The binding site on this target, the putative toxin YafO from Halomonadaceae, poses a mixed chemical problem. Its largely helical surface sets tryptophan, proline and aliphatic side chains beside arginines and carboxylates, so an antibody has to cover the nonpolar parts without stranding a charge.

Target sequence: MANVHFHPESEYLFDEVDAQHPGLKQALRDDFKAYVESDFDDRPARFGKFDLYTQPPWIRSLEVWHIHICMPPRSGFPSHLEQRRMVCRRDEPDRDAALVYVQGLIEEDEYCLLAMLYPRAHEEARNVRQMLWIGDMARDFRNRY

Starting antibody Fv, heavy and light variable domains: VH: EVQLVESGGGLVQPGKSLKLSCEASGFTFSDYEMHWVRQAPGRGLESVAYISSGGSSIKYADAVKGRFTVSRDNAKNLLFLQMNILKSEDTAMYYCARLKFTIAYWGQGTMVTVSS VL: DIQMTQSPSSLPASLGDRVTINCQASQDIYGMVNWYQQKPGKAPKLLIYYLSFLEDGVPSRFSGSGSGRDSSFTISSLESEDIGSYYCQQSYDFFWTFGPGTKLEIK

In silico complex, binder last:
Amino acid sequence: MANVHFHPESEYLFDEVDAQHPGLKQALRDDFKAYVESDFDDRPARFGKFDLYTQPPWIRSLEVWHIHICMPPRSGFPSHLEQRRMVCRRDEPDRDAALVYVQGLIEEDEYCLLAMLYPRAHEEARNVRQMLWIGDMARDFRNRY
Amino acid sequence: EVQLVESGGGLVQPGKSLKLSCEASGFTFSDYEMHWVRQAPGRGLESVAYISSGGSSIKYADAVKGRFTVSRDNAKNLLFLQMNILKSEDTAMYYCARLKFTIAYWGQGTMVTVSS
Amino acid sequence: DIQMTQSPSSLPASLGDRVTINCQASQDIYGMVNWYQQKPGKAPKLLIYYLSFLEDGVPSRFSGSGSGRDSSFTISSLESEDIGSYYCQQSYDFFWTFGPGTKLEIK
Repeated sequence: MANVHFHPESEYLFDEVDAQHPGLKQALRDDFKAYVESDFDDRPARFGKFDLYTQPPWIRSLEVWHIHICMPPRSGFPSHLEQRRMVCRRDEPDRDAALVYVQGLIEEDEYCLLAMLYPRAHEEARNVRQMLWIGDMARDFRNRY
Repeated sequence: EVQLVESGGGLVQPGKSLKLSCEASGFTFSDYEMHWVRQAPGRGLESVAYISSGGSSIKYADAVKGRFTVSRDNAKNLLFLQMNILKSEDTAMYYCARLKFTIAYWGQGTMVTVSS
Repeated sequence: DIQMTQSPSSLPASLGDRVTINCQASQDIYGMVNWYQQKPGKAPKLLIYYLSFLEDGVPSRFSGSGSGRDSSFTISSLESEDIGSYYCQQSYDFFWTFGPGTKLEIK
């Protein structure tokens, strides 16, 4: 059983996307929980490529992950693609979205949704101040779990 | 505006106790880890104590273990340092501090002098 | 604990000099190094965070660099207002540790 949390400092980011796309906040959490519980075998249609952040170097040490998200009104990535290719098209940066998360350091069933980077998620991930903020939340969560 | 204000310092005799307070404002105090840092006259900065945002994780410098206790009251935005069995070596300016990602906020400090 | 060493401990310099202070951690800290300036009787003031980023309002003559366990702090052209003590600090661990400090003085 996975326990999926929003981090209190960043939960407002999920509220903002939910205001634009009603129900998305709960859907992201529910889909993430189900994905983890399937041992990442049952991919939700809107979840695409996932990877570790490697920059800045501190965030890599915290094992912060992100998943590319297919934003409404689309319902998912094309199912014929390999998951590693399920990313936002380069000519559609305004649809570029990433779900950022971390697993507990000790408690492997504990997960924290740290941010929704949207739009222009790749550009947002290059903002060092923002990534240090995300890293601080990840460190906080991993210190508790 | 983020502010941290220390109080409770003063002149005390060795072996006595003092309790320092730090009042926080301008941020959600309960979301932040807090630190006590001291500086003896003419000396460098030394971390004294660390307390996590919820208060469940605490660390001390070796020199103060067993004598000092850090605590916090998140409802009142207060950080405390109870200092027992004070020694002349504890004479220092005591700062409370918050560092989060890009910005360190330090109080103005409160002076503790331990002298007979 | 992560130990921080710092050199030199005292640095006499002339106005206009280029000044460099070095700091080393006992382990890799992934660039989680801050630099502070402290004037007598004042709280420390953050100048540089995360190895090389200037805090808002800090003059561009201040800079930071480094890799791995090592970091350096540089003042490109010393001004009279830069006199004081300088400290490196690791913030990688929850329990902060500081370098022993460098006292910067006019010759």

Numbering is sequential along each chain, rather than following an antibody scheme. All structures and effects described here come from computation, not experiment. Each variant is compared with the template, meaning the best design so far.

## Variant 1: light 94

Mutating light phenylalanine 94 to valine leaves predicted binding unchanged. The ring in CDR-L3 lies against target Arg139 and Asn143, while valine reaches only Arg139. Elsewhere, light Glu55 gains a salt bridge to target Arg129 and heavy Phe101 loses touch with target Leu132. The ring seems dispensable, but valine offers no advantage and the template stands.

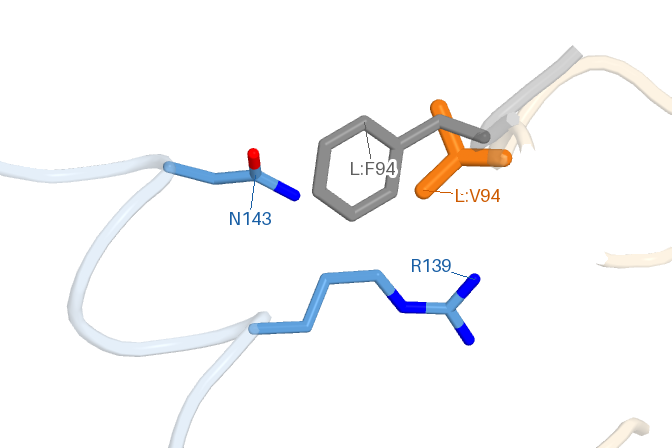
Light phenylalanine 94 to valine near target Arg139 and Asn143, with the old side chain gray, the new one orange and the target blue. These views use one predicted model apiece and draw its polar contacts as dashes; a bond that most other predictions lack is treated as absent in the text.

## Variant 2: heavy 101

Heavy phenylalanine 101 to methionine is computed to be neutral. Methionine keeps this CDR-H3 position's packing against target Leu132 and Trp133 and adds a backbone hydrogen bond to Asp136. The light Glu55 salt bridge appears again, while light Phe94 leaves target Arg139. These changes apparently cancel, and the mutation is not kept.

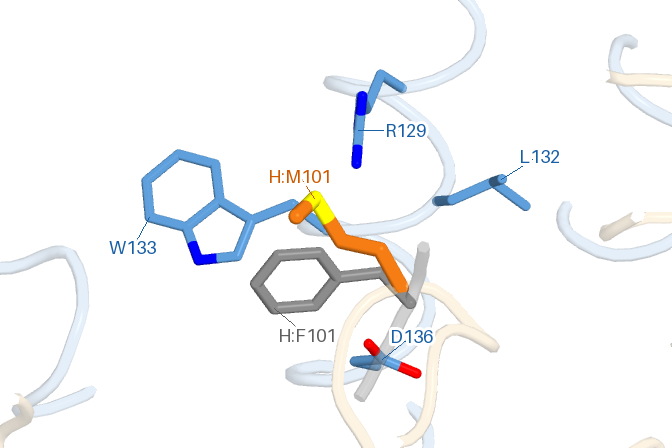
Heavy phenylalanine 101 to methionine, with target Arg129, Leu132, Trp133 and Asp136.

## Variant 3: light 49

With light tyrosine 49 changed to leucine, predicted binding is reduced. This framework tyrosine hydrogen-bonds to target Arg129 and rests against both Arg129 and Leu132. The variant cannot be placed reliably on the target, so its contacts are unknown. Leucine is hydrophobic but cannot form a side-chain hydrogen bond, suggesting that the site values tyrosine's combination of ring and hydroxyl.

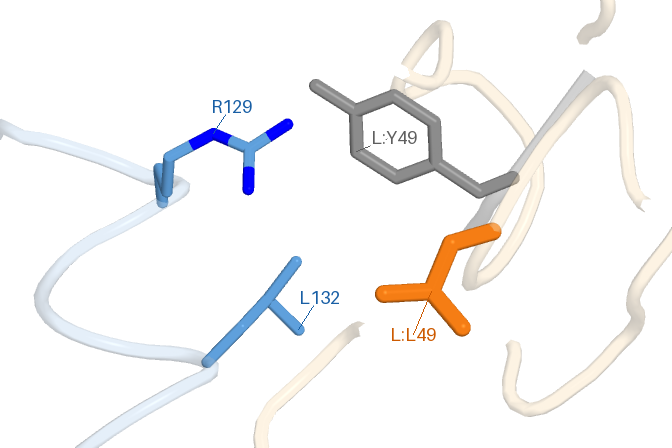
Light tyrosine 49 to leucine, with target Arg129 and Leu132.

## Variant 4: light 32 and 49

Combining light methionine 32 to isoleucine with light tyrosine 49 to aspartate is computed to be unfavorable. In the template, Met32 of CDR-L1 touches target Trp58; the variant has no dependable binding geometry. Aspartate might seem a natural partner for target Arg129, but it is short and gives up the ring's packing. Isoleucine is branched and less adaptable than methionine. Either could be responsible, and neither is kept.

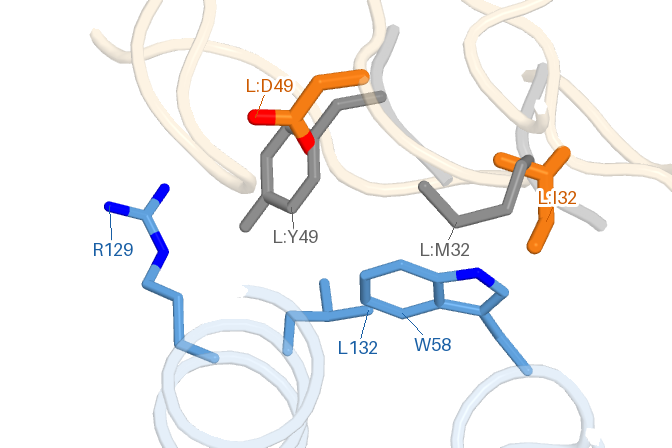
Light tyrosine 49 to aspartate and methionine 32 to isoleucine, overlaid on the template's pose near target Trp58, Arg129 and Leu132.

## Variant 5: light 91

Light serine 91 to alanine makes no appreciable difference to predicted binding. Both residues hydrogen-bond to target Arg129's fellow helical arginine, Arg139, through the backbone, which probably explains why the hydroxyl is expendable. The template retains serine.

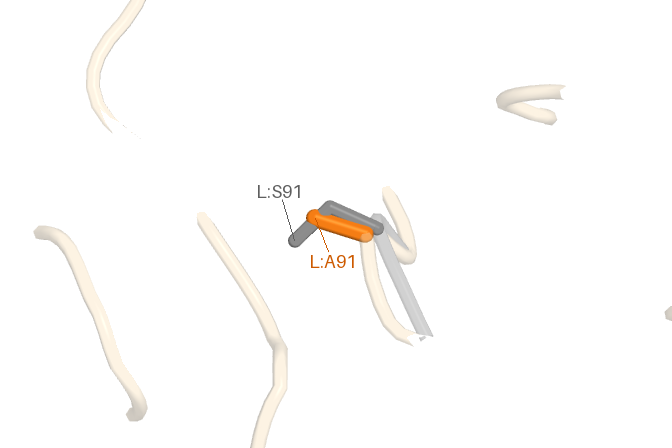
Light serine 91 to alanine, with no target residue near enough to draw.

## Variant 6: light 50 and 94

The variant with light tyrosine 50 to glutamate and light phenylalanine 94 to methionine is predicted to bind worse. Its placement is uncertain, but the template shows what is at stake: Tyr50 of CDR-L2 covers target Pro56, Trp58, Val128 and Leu132. A carboxylate would shed water there with no countercharge among those residues. Since position 94 tolerates valine, glutamate is the likelier cause, though the pair does not prove it. Both are dropped.

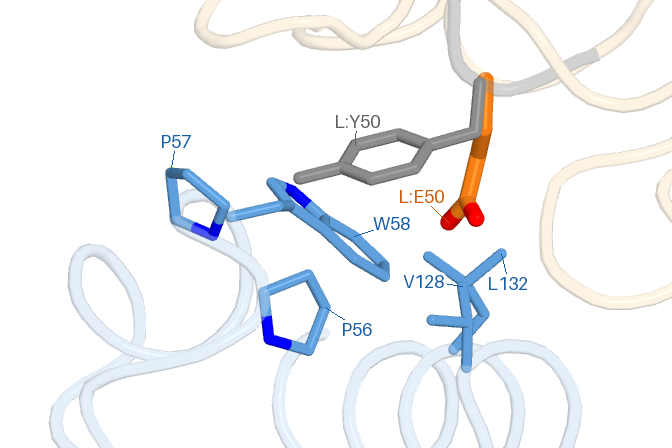
Light tyrosine 50 to glutamate, overlaid on the template's pose near target Pro56, Pro57, Trp58, Val128 and Leu132.

## Variant 7: light 32

Light methionine 32 to tyrosine gives a predicted loss. Methionine sits against target Trp58, and although a second ring could in principle stack there, no trustworthy complex emerges. The space may suit a slim, flexible chain, which would also fit the earlier result involving isoleucine.

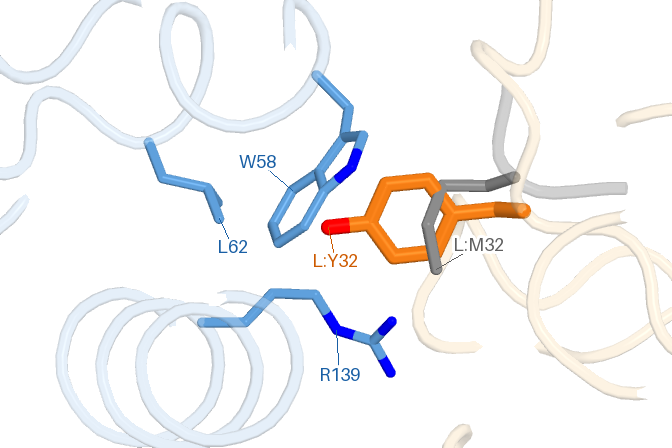
Light methionine 32 to tyrosine, with target Trp58, Leu62 and Arg139.

## Variant 8: heavy 102

Changing heavy threonine 102 to valine leaves the ranking about level. Threonine in CDR-H3 contacts target Arg129, and valine has nearly the same shape without the hydroxyl. The variant's pose is uncertain, however, so it is unclear whether that contact survives. Threonine stays.

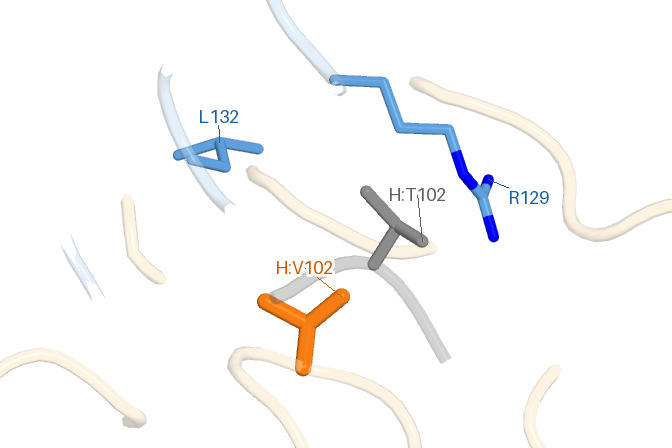
Heavy threonine 102 to valine, with target Arg129 and Leu132.

## Variant 9: light 92

Light tyrosine 92 to isoleucine is predicted to bind better. Both residues pack against target Trp58 and make a backbone hydrogen bond to Arg139, so local contacts do not explain the gain. The antibody shifts, though. Heavy Phe101 trades target Leu132 for His7, Glu9 and Met137, while light Tyr30 loses target Ser61 and light Tyr50 loses target Pro56. Perhaps the smaller side chain allows a better overall fit. This variant becomes the template.

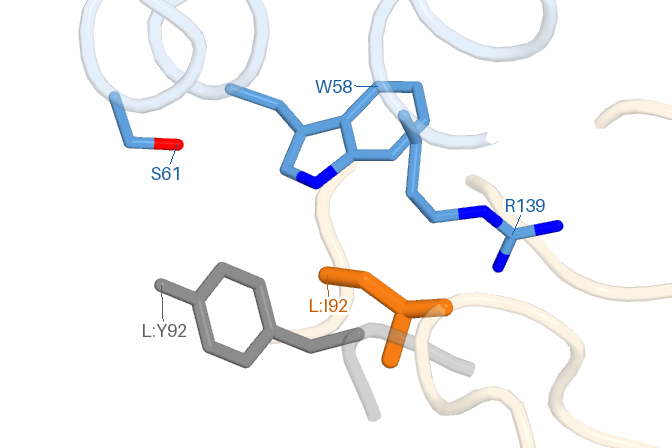
Light tyrosine 92 to isoleucine, with target Trp58, Ser61 and Arg139.

## Variant 10: light 53

Light phenylalanine 53 to leucine brings a large predicted loss. In the current template this CDR-L2 ring lies against target Arg129, and the leucine variant yields no reliable pose. An aromatic face can interact favorably with an arginine in ways a branched aliphatic chain cannot, which may be why so conservative a mutation costs so much.

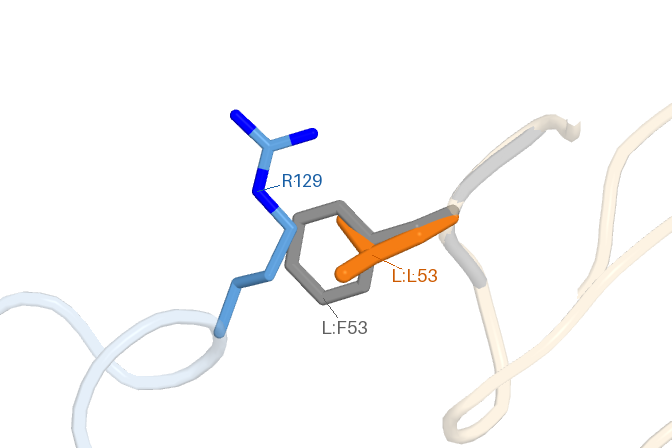
Light phenylalanine 53 to leucine, overlaid on the template's pose beside target Arg129.

## Variant 11: heavy 54 and 101

Heavy glycine 54 to aspartate, together with heavy phenylalanine 101 to threonine, gives a large predicted gain. Gly54 in CDR-H2 has no consistent contact, whereas aspartate packs against target Arg144 and forms a salt bridge with it. Phe101 touches target His7, Glu9, Asp136, Met137 and Asp140. Threonine instead meets Trp58 and Asp136, hydrogen-bonding to the latter through both backbone and side chain.

The pose moves again. Heavy Asp31 reaches target Pro8, heavy Ser52 meets target Arg144, and heavy Ser53 hydrogen-bonds to target Asp140. Light Tyr30 lets go of target Pro57 and Trp58, and light Tyr50 of target Trp133. Both mutations plausibly supply partners for charged target groups, but their contributions cannot be separated. They enter the template together.

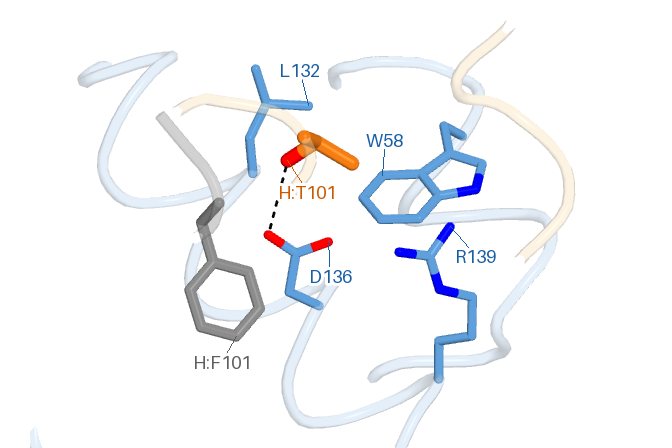
Heavy phenylalanine 101 to threonine, with the old binder overlaid on the new pose near target Trp58, Leu132, Asp136 and Arg139.

## Variant 12: heavy 32 and 53

Heavy tyrosine 32 to phenylalanine plus heavy serine 53 to glycine ranks lower. Each mutation removes a hydroxyl. Tyr32 in CDR-H1 touches target Glu9, and Ser53 hydrogen-bonds to target Asp140 and Arg144; neither replacement holds a lasting contact. As the antibody shifts, light Tyr30 regains target Pro57, Trp58 and Ser61, but heavy Asp54, Lys100 and Thr101 lose packing on target Arg144, Asp136 and Trp58, respectively. The polar contacts may help hold the heavy chain in place, though neither mutation can be singled out. The template stands.

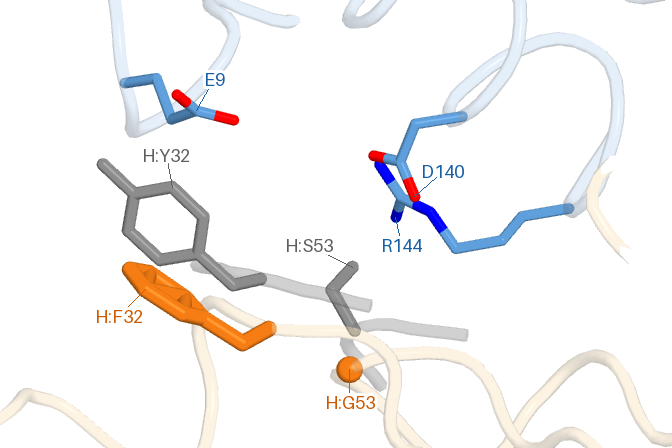
Heavy serine 53 to glycine and tyrosine 32 to phenylalanine, with target Glu9, Asp140 and Arg144.

## Variant 13: heavy 101

Heavy threonine 101 to glutamine is computed to be strongly unfavorable. No reliable pose is found to compare with threonine's packing on target Trp58 and hydrogen bonds to Asp136. Polarity alone is evidently insufficient: glutamine carries its polar group farther from the backbone and may overshoot Asp136. Bulky phenylalanine and methionine are accommodated in the starting pose, so any need for compactness may be specific to this one.

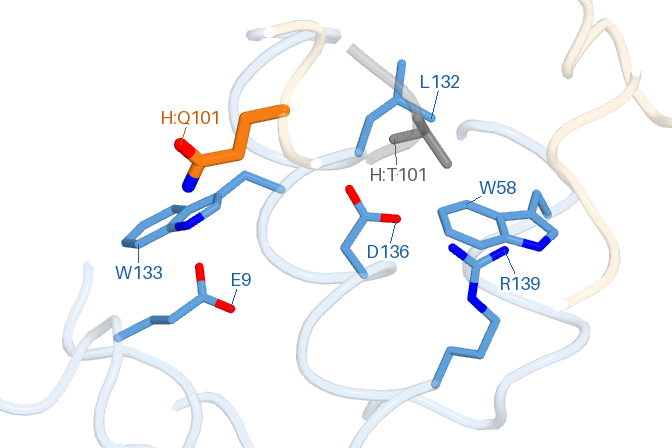
Heavy threonine 101 to glutamine, overlaid on the template's pose among target Glu9, Trp58, Leu132, Trp133, Asp136 and Arg139.

## Variant 14: heavy 33

With heavy glutamate 33 changed to lysine, predicted binding is sharply reduced. This CDR-H1 glutamate forms a salt bridge with target Arg139, despite lying near the like-charged Asp140. Lysine pairs with target Asp136 instead. Heavy Lys100 and light Ile92 pick up contacts, but heavy Asp31, Tyr32 and Tyr50 lose theirs with target Pro8, Glu9 and Asn143. Pairing with Arg139 appears to matter more than relieving the nearby repulsion, and glutamate stays.

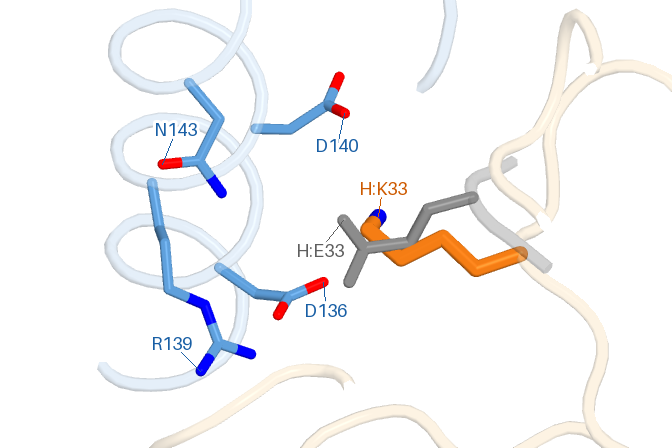
Heavy glutamate 33 to lysine, with target Asp136, Arg139, Asp140 and Asn143.

## Variant 15: light 30

Light tyrosine 30 to aspartate improves predicted binding. In the template's pose this CDR-L1 tyrosine has no persistent contact, while aspartate touches target Pro57. No salt bridge appears, so the contacts explain the gain only partly. A small, readily hydrated residue may suit this edge better than an unengaged ring. The mutation joins the template.

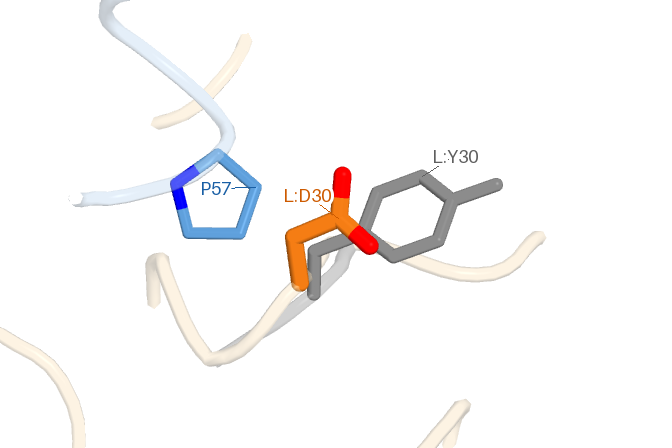
Light tyrosine 30 to aspartate, beside target Pro57.

## Variant 16: heavy 33 and light 92

Heavy glutamate 33 to isoleucine with light isoleucine 92 to valine ranks far lower. The variant's geometry is unresolved, but isoleucine cannot replace the salt bridge to target Arg139. Light Ile92 now makes a backbone hydrogen bond to target Trp58, which valine could in principle retain. Losing the acid is the likelier cause, consistent with the lysine result, though valine may contribute. Neither is kept.

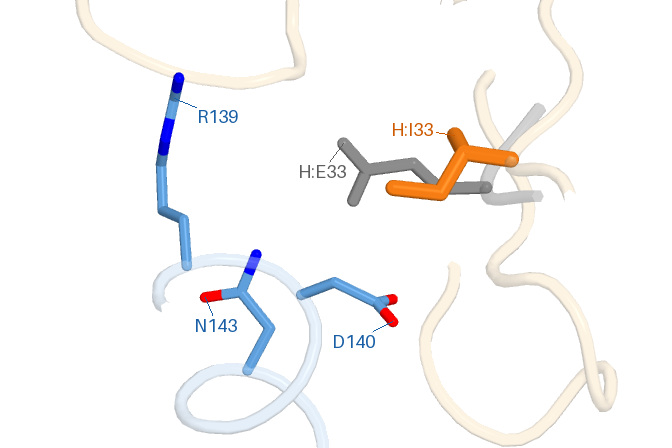
Heavy glutamate 33 to isoleucine, with target Arg139, Asp140 and Asn143.

## What the target asks of a binder

The best design is variant 15, carrying heavy Asp54 and Thr101 and light Asp30 and Ile92. It is predicted to bind far better than the starting antibody, with a confidently modelled interface.

Final sequence: VH: EVQLVESGGGLVQPGKSLKLSCEASGFTFSDYEMHWVRQAPGRGLESVAYISSDGSSIKYADAVKGRFTVSRDNAKNLLFLQMNILKSEDTAMYYCARLKTTIAYWGQGTMVTVSS VL: DIQMTQSPSSLPASLGDRVTINCQASQDIDGMVNWYQQKPGKAPKLLIYYLSFLEDGVPSRFSGSGSGRDSSFTISSLESEDIGSYYCQQSIDFFWTFGPGTKLEIK

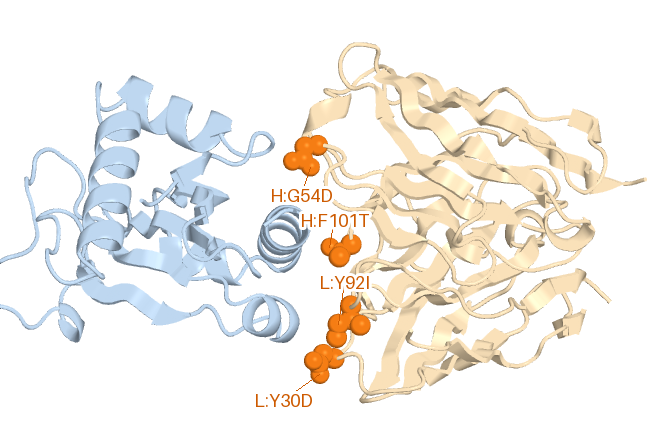
The final complex, with the target pale blue, the binder pale orange and side chains that differ from the start as orange spheres.

On the heavy chain, the predictions favor polar partners for the target's charges. Acids at heavy 33 and 54 meet target Arg139 and Arg144, and heavy Lys100 pairs with target Glu9. Small hydroxyl-bearing residues at heavy 53 and 101 serve target Asp140 and Asp136. The evidence for Asp54 and Ser53 comes only from paired mutations.

On the light chain, they favor aromatics at 49, 50 and 53 over target Pro56, Val128, Arg129 and Leu132, with flexible Met32 against target Trp58 and Leu132. Isoleucine at light 92 and aspartate at light 30 are preferred to tyrosine. Light 91 and 94, and less certainly heavy 102, tolerate the smaller or similar residues tried singly in the starting design.

The predictions argue against removing or reversing the charge at heavy 33, placing glutamine at heavy 101 or a ring at light 32, and exchanging the light-chain aromatics at 49, 50 and 53 for the leucines or acids tried here.